A nanobody variant series against a Microbacterium MarR regulator

A tryptophan set in a helix, with leucines, histidines and an asparagine nearby, marks the site that this nanobody faces on its target, a DNA-binding MarR family transcriptional regulator from Microbacterium. All structures and outcomes here come from computation, and none is measured.

Target sequence: MISTPPTAILDQVLALVTLFSSDMERSDRELGLSPSRTHLLWLLQLNGPQTQRQLAESMTVSPRNITGLVDALVETGFVTREPHPDDRRAVLVTLTTHGHDTMTRMQADHEQLADDLLRDLSPDRRERFSADVATVTATLAQLIAQHEASQ

Starting nanobody: DVQLVESGGGLVQPGGSLRLSCAASGFTIIAYTMGWFRQAPGKEREFIGAIMGGFGFLSYAVSEKGRFTISRDNSKNTLYLQMNSLRPEDTAVYYCAALSKYEKLSRPESYDYWGQGTLVTVSS

Here is the predicted structure of the unmutated complex.
Amino acid sequence: MISTPPTAILDQVLALVTLFSSDMERSDRELGLSPSRTHLLWLLQLNGPQTQRQLAESMTVSPRNITGLVDALVETGFVTREPHPDDRRAVLVTLTTHGHDTMTRMQADHEQLADDLLRDLSPDRRERFSADVATVTATLAQLIAQHEASQ
Amino acid sequence: DVQLVESGGGLVQPGGSLRLSCAASGFTIIAYTMGWFRQAPGKEREFIGAIMGGFGFLSYAVSEKGRFTISRDNSKNTLYLQMNSLRPEDTAVYYCAALSKYEKLSRPESYDYWGQGTLVTVSS
């Protein structure tokens, strides 16, 4: 029996990454989202309505940067600005029905994809796969850190 | 056999800095939302912040005001909390926690696993 060469295994991982990246790009394109916009939407989904100041602090971004993100999300129908109940000079960034439904579906799709991807693996195989992915992930992180330290 | 172990607590003067560590075993922290909480005597556990699994999105409690920074080192499977400009009111037991589902980050009840805690005392 010929064992799979390490480069073939690496190429399998790279093919998997390419498939995920392509599907995420398609989804982002269809929804008008980006990593930063998605981050903001998750904060609202999980923490509820927040001011732009609160969001900027949570995301560690500038007031101008957060304003641009919220403007884009308002324009694409994911959030609204609503009057703050306790501070008439402040507004709350709030998920629209569309924003909430989108994030709920995204969460459900993520859970479903995980189930679908693993359906042909027994529970024991899933645990071994998780352990092996963790090992390879840790090694790659170390190699990247070593390279960065040599720059 | 999931385990979270906090370390790095101790006595520090006001205005000082401290870095807490949370070593995880039995799971990979990149796959989980990892959070920091603290509990002062006689008070409920208070959310400090979290780093979400996968994408690594950060969320901090609004009251935190930027003095604390969360990071992780995937190669060591360790979560960190850097605390700067410490004040006597920061005195508390600090806990790390892990959350496997997308739920409310600020609610202790959302978290599946907890460490034993590490005591931080800020006094002059």

Numbering runs sequentially along each chain, not by an antibody scheme. Every swap is in the nanobody, and each trial is compared with the working design, the best variant up to that point.

Trial 1. Y102V is predicted to be harmful. In CDR3, the tyrosine rests against target W42, Q107 and H110 and makes a backbone hydrogen bond to Q107. With valine the nanobody cannot be placed reliably, perhaps because this short, branched side chain fails to span those residues.

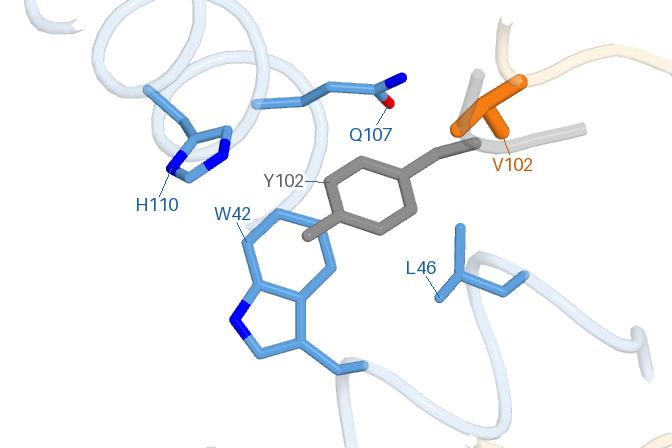
Y102V beside target W42, L46, Q107 and H110, with the old side chain gray, the new one orange and the target blue. Here and below, any dashes link polar atoms that lie close in one sampled model; some don't hold up in repeat predictions, and the text doesn't count them.

Trial 2. Y102L+L105I is predicted to be helpful and becomes the working design. L102 keeps target W42, H110 and the bond to Q107, while trading its packing against Q107 for L46. Nearby in CDR3, I105 retains target L46, adds a backbone-to-backbone hydrogen bond with it and reaches N47. Framework Y60 gains backbone bonds to target N47 and Q50, although binder M52 loosens from L46. Aliphatic side chains appear to suit this patch, but neither swap can be credited alone.

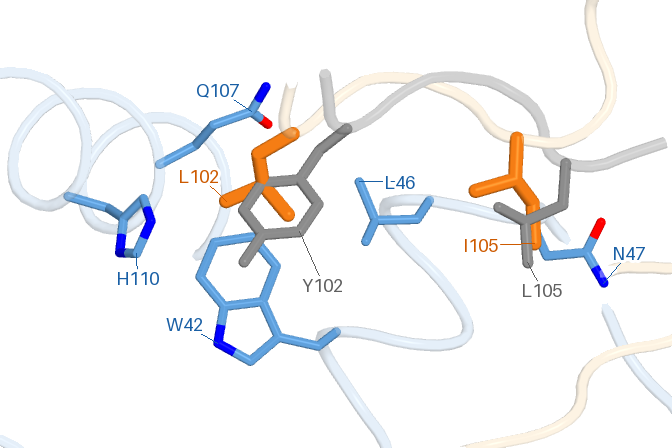
Y102L+L105I with target W42, L46, N47, Q107 and H110.

Trial 3. For F57M+S106M, the predicted effect is very harmful. Beforehand, F57 in CDR2 leans on target H39, and S106 in CDR3 only grazes target L46 and N47. The variant has no dependable placement, so its contacts cannot explain the loss.

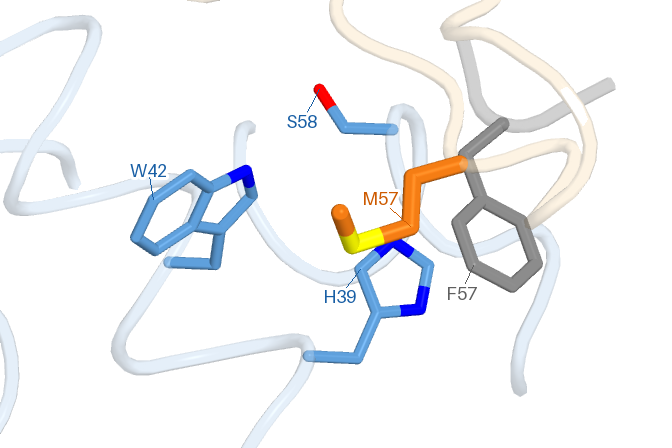
F57M near target H39, W42 and S58.

Trial 4. M52I is predicted to be helpful and is carried forward. The CDR2 methionine merely brushes target L43 and L46, whereas isoleucine settles against L46, even as binder K104 stops packing there. A compact, less flexible hydrophobic group probably fits this leucine better.

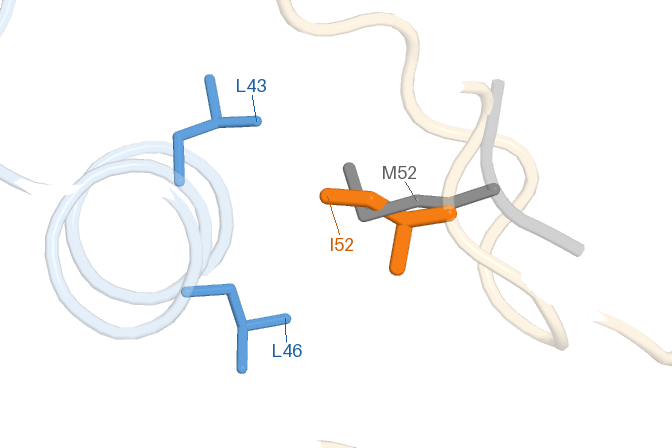
M52I facing target L43 and L46.

Trial 5. F57M alone is predicted to be harmless but brings no gain, so phenylalanine stays. Both side chains lie against target H39 and L43. This casts suspicion on S106M or the pairing in trial 3, though the working design has changed since then.

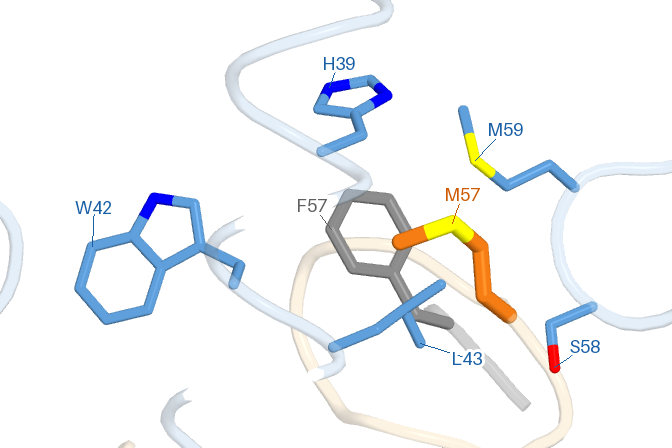
F57M among target H39, W42, L43, S58 and M59.

Trial 6. The CDR2 pair F55Y+L58Y is predicted to be harmless and is not adopted. F55 presses on target W42 at this stage, while Y55 only skims W42 and H110. Binder position 58 keeps its hydrogen bond to target S58, which uses the backbone and so presumably asks little of the side chain.

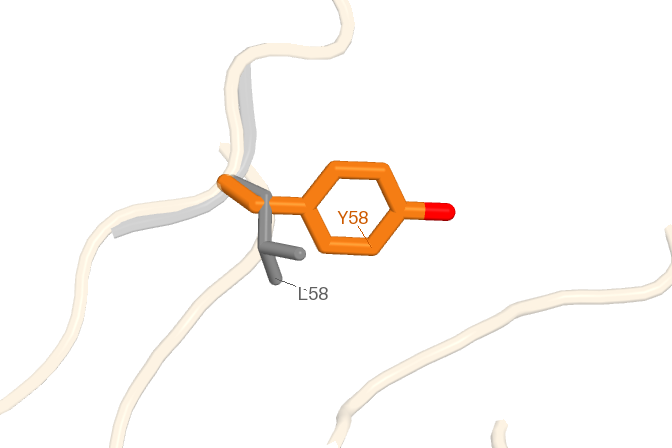
L58Y, with no target residue close enough to draw.

Trial 7. F55S+L102M is predicted to be harmful. Serine gives up the ring's contact with target W42 and finds no lasting partner. M102 holds target W42 and H110 but packs against Q107 instead of L46. Either loss of nonpolar contact could be responsible.

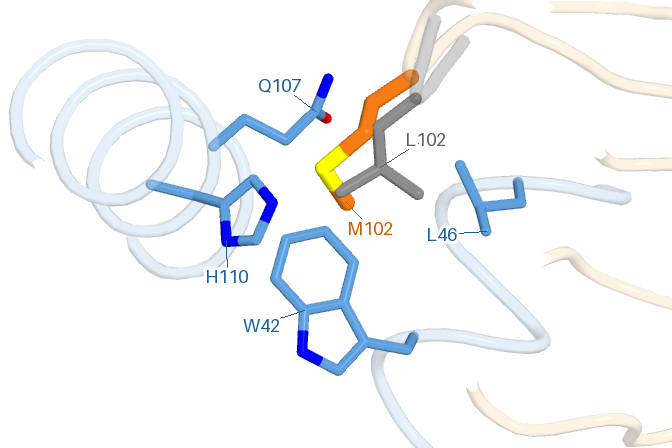
L102M beside target W42, L46, Q107 and H110.

Trial 8. F57W, predicted to be helpful, joins the working design. Where phenylalanine touches target H39 and L43, tryptophan lies against H39 and W42 and hydrogen-bonds to H39. The indole offers a broader face and an NH donor, a likely advantage beside a histidine.

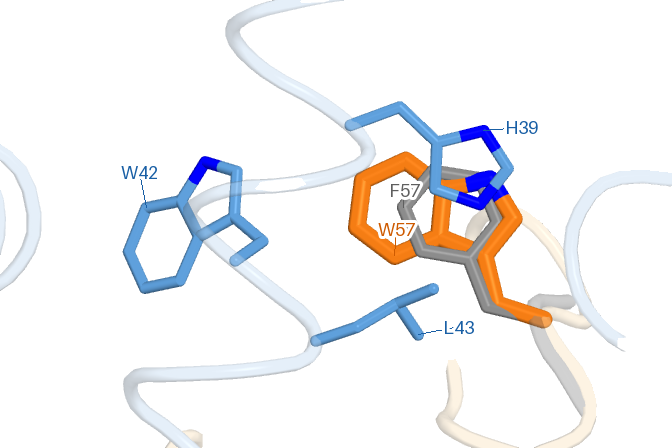
F57W with target H39, W42 and L43.

Trial 9. I52K is predicted to be very harmful. Isoleucine sits on target L46, and with lysine no trustworthy arrangement of the complex emerges. The cost of burying a charge against leucine is a plausible cause.

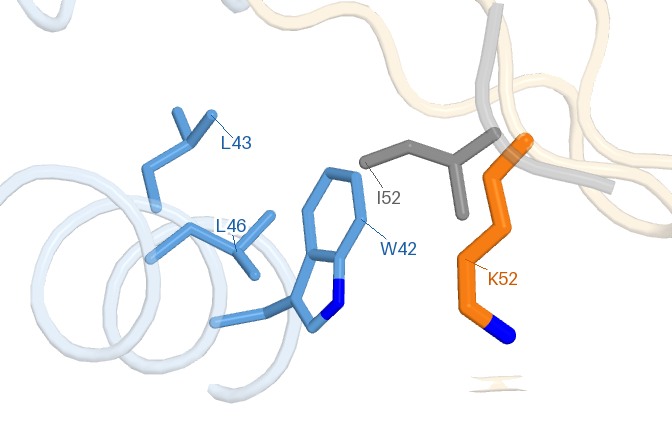
I52K near target W42, L43 and L46.

Trial 10. With S59F, the prediction is strongly harmful. This CDR2 serine hydrogen-bonds to target N47, while phenylalanine touches L43, L46 and N47 but cannot make that bond. Binder I52 also loses target L46, F55 loses its current partner, target M24, and Y60 loses its bond to target Q50. The ring seems to unsettle its neighbors as well as removing a polar link.

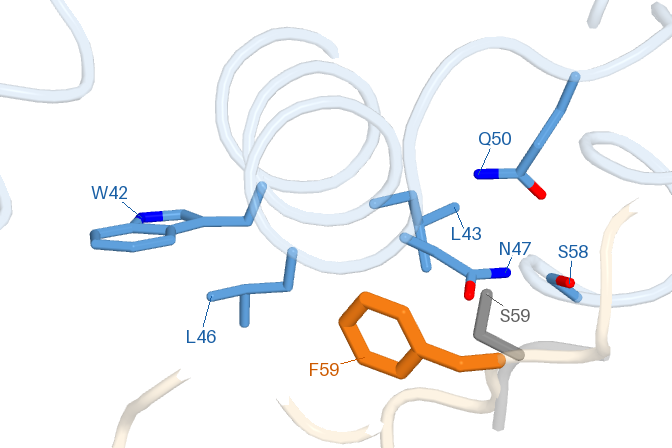
S59F among target W42, L43, L46, N47, Q50 and S58.

Trial 11. L58F is predicted to be harmless, and leucine is retained. The backbone bond to target S58 survives, as it does with tyrosine. Binder F55 slips off target M24 without evident cost.

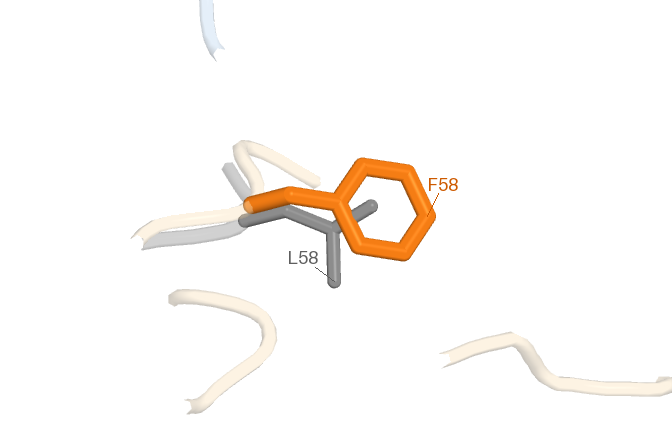
L58F, with no target residue within drawing range.

Trial 12. F55M is predicted to be harmless and leaves the working design unchanged. Methionine makes no consistent contact in place of the ring's with target M24, and T28 in CDR1 parts from target A134. Both contacts therefore look dispensable.

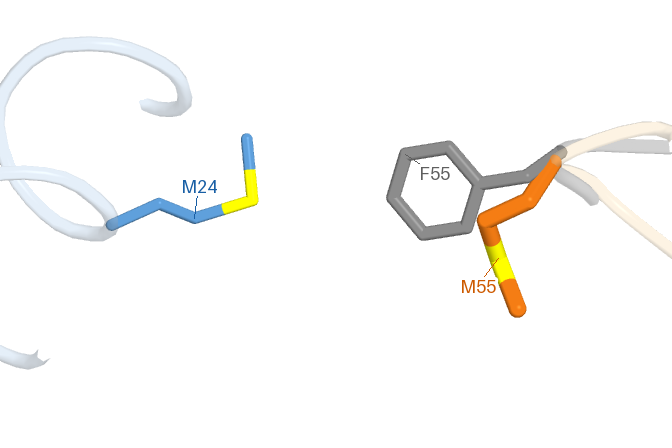
F55M beside target M24.

Trial 13. L102F is predicted to be harmful. Phenylalanine preserves packing with target W42 and L46 and the bond to Q107, but loses H110. Binder T28, F55 and S75 also leave target A134, M24 and Q142, respectively, suggesting that the rigid ring shifts how the nanobody sits.

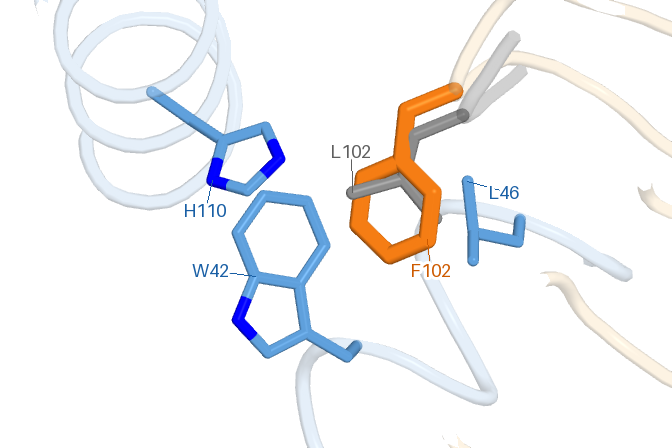
L102F with target W42, L46 and H110.

Trial 14. The predicted effect of I52W is very harmful. Tryptophan extends beyond target L46 to W42 and L43, yet binder S59 loses its bond to target N47 and framework S75 leaves target Q142. As in trial 10, added bulk may come at the expense of the N47 bond.

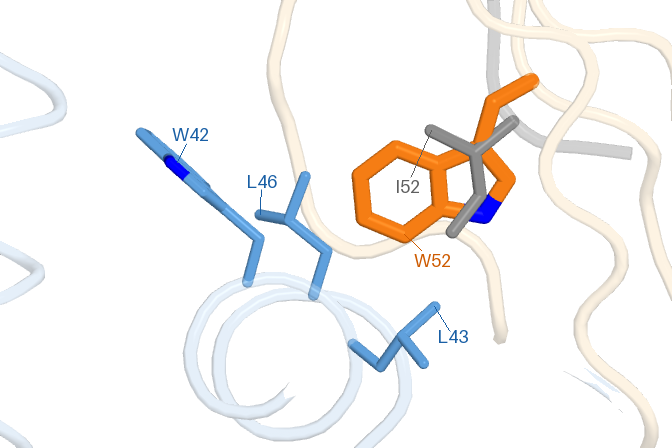
I52W facing target W42, L43 and L46.

Trial 15. I30L+I105F is predicted to be harmful. In CDR1, position 30 moves from target T137 to A134. F105 keeps isoleucine's contacts with target L46 and N47, and binder S106 gains packing and a hydrogen bond at N47. However, binder I52, F55 and S75 lose target L46, M24 and Q142. These losses may outweigh the gains, and the two swaps' effects cannot be separated.

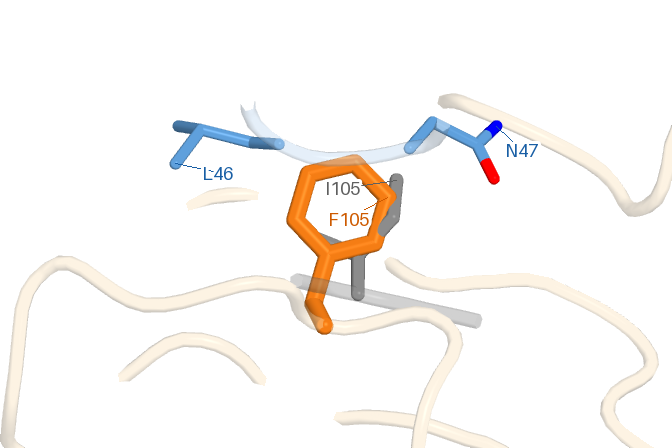
I105F beside target L46 and N47.

Trial 16. E103G is predicted to be harmful. The CDR3 glutamate only brushes target L46 and Q107, and glycine brushes just L46, so direct contacts explain little. Binder I30 gains target A134, while T28, F55 and S75 lose their packing. Glycine may loosen the loop beside L102.

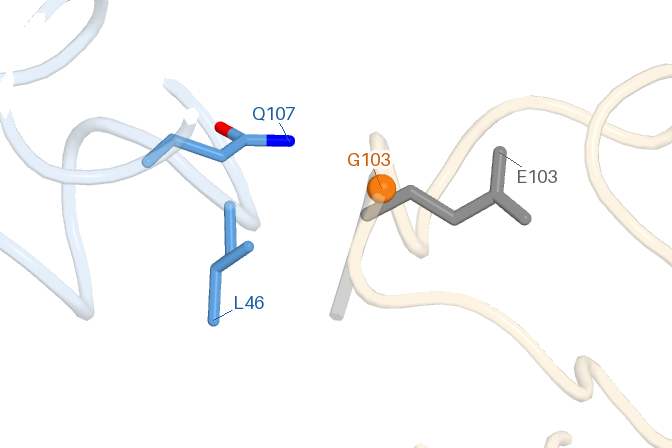
E103G near target L46 and Q107.

Trial 17. Together, L102Q+E103V are predicted to be harmful. Glutamine keeps the backbone bond to target Q107 but none of leucine's packing with W42, L46 and H110. V103 stays as marginal as glutamate, and the more distant contacts shift as in trial 16. A polar amide probably suits position 102 poorly, though valine may contribute.

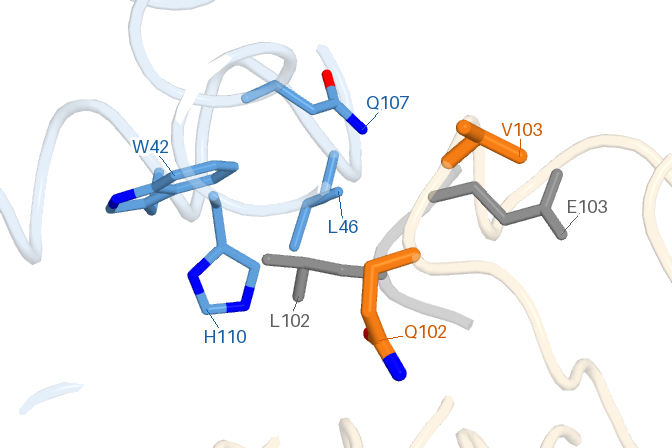
L102Q+E103V with target W42, L46, Q107 and H110.

Trial 18. I52Y is predicted to be very harmful. Tyrosine forfeits target L46 and establishes no stable contact, and new packing of binder L102 against target Q107 does not compensate. The space apparently accommodates a large ring poorly.

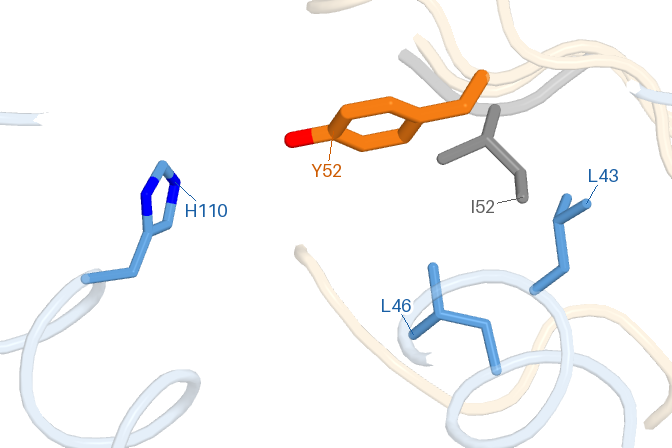
I52Y near target L43, L46 and H110.

The best design overall is that of trial 8, carrying M52I+F57W+Y102L+L105I. It is predicted to be far better than the start, and its interface is modelled with confidence.

Final nanobody: DVQLVESGGGLVQPGGSLRLSCAASGFTIIAYTMGWFRQAPGKEREFIGAIIGGFGWLSYAVSEKGRFTISRDNSKNTLYLQMNSLRPEDTAVYYCAALSKLEKISRPESYDYWGQGTLVTVSS

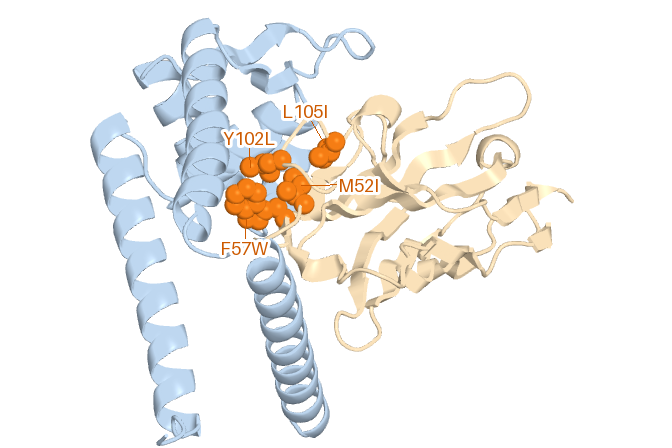
The whole final complex, with the target pale blue, the nanobody pale orange and the side chains that differ from the start as orange spheres.

For this target, the predictions favor medium-sized aliphatic side chains around its L46: isoleucine at binder position 52, and leucine at 102 paired with isoleucine at 105. They prefer tryptophan at binder 57, where it meets target H39 and W42, and a small hydrogen-bonding serine at 59, facing target N47. Backbone bonds from binder L58 and Y60 through V62 extend the interface, while positions 55 and 58 tolerate the other large, mostly nonpolar side chains tried.

The predictions weigh most heavily against lysine or large rings at binder 52, phenylalanine at 59 and the F57M+S106M pair. They also disfavor valine or phenylalanine at 102 and glycine at 103. A side chain that touches more of the target is not favored when it costs the neighboring packing and hydrogen bonds.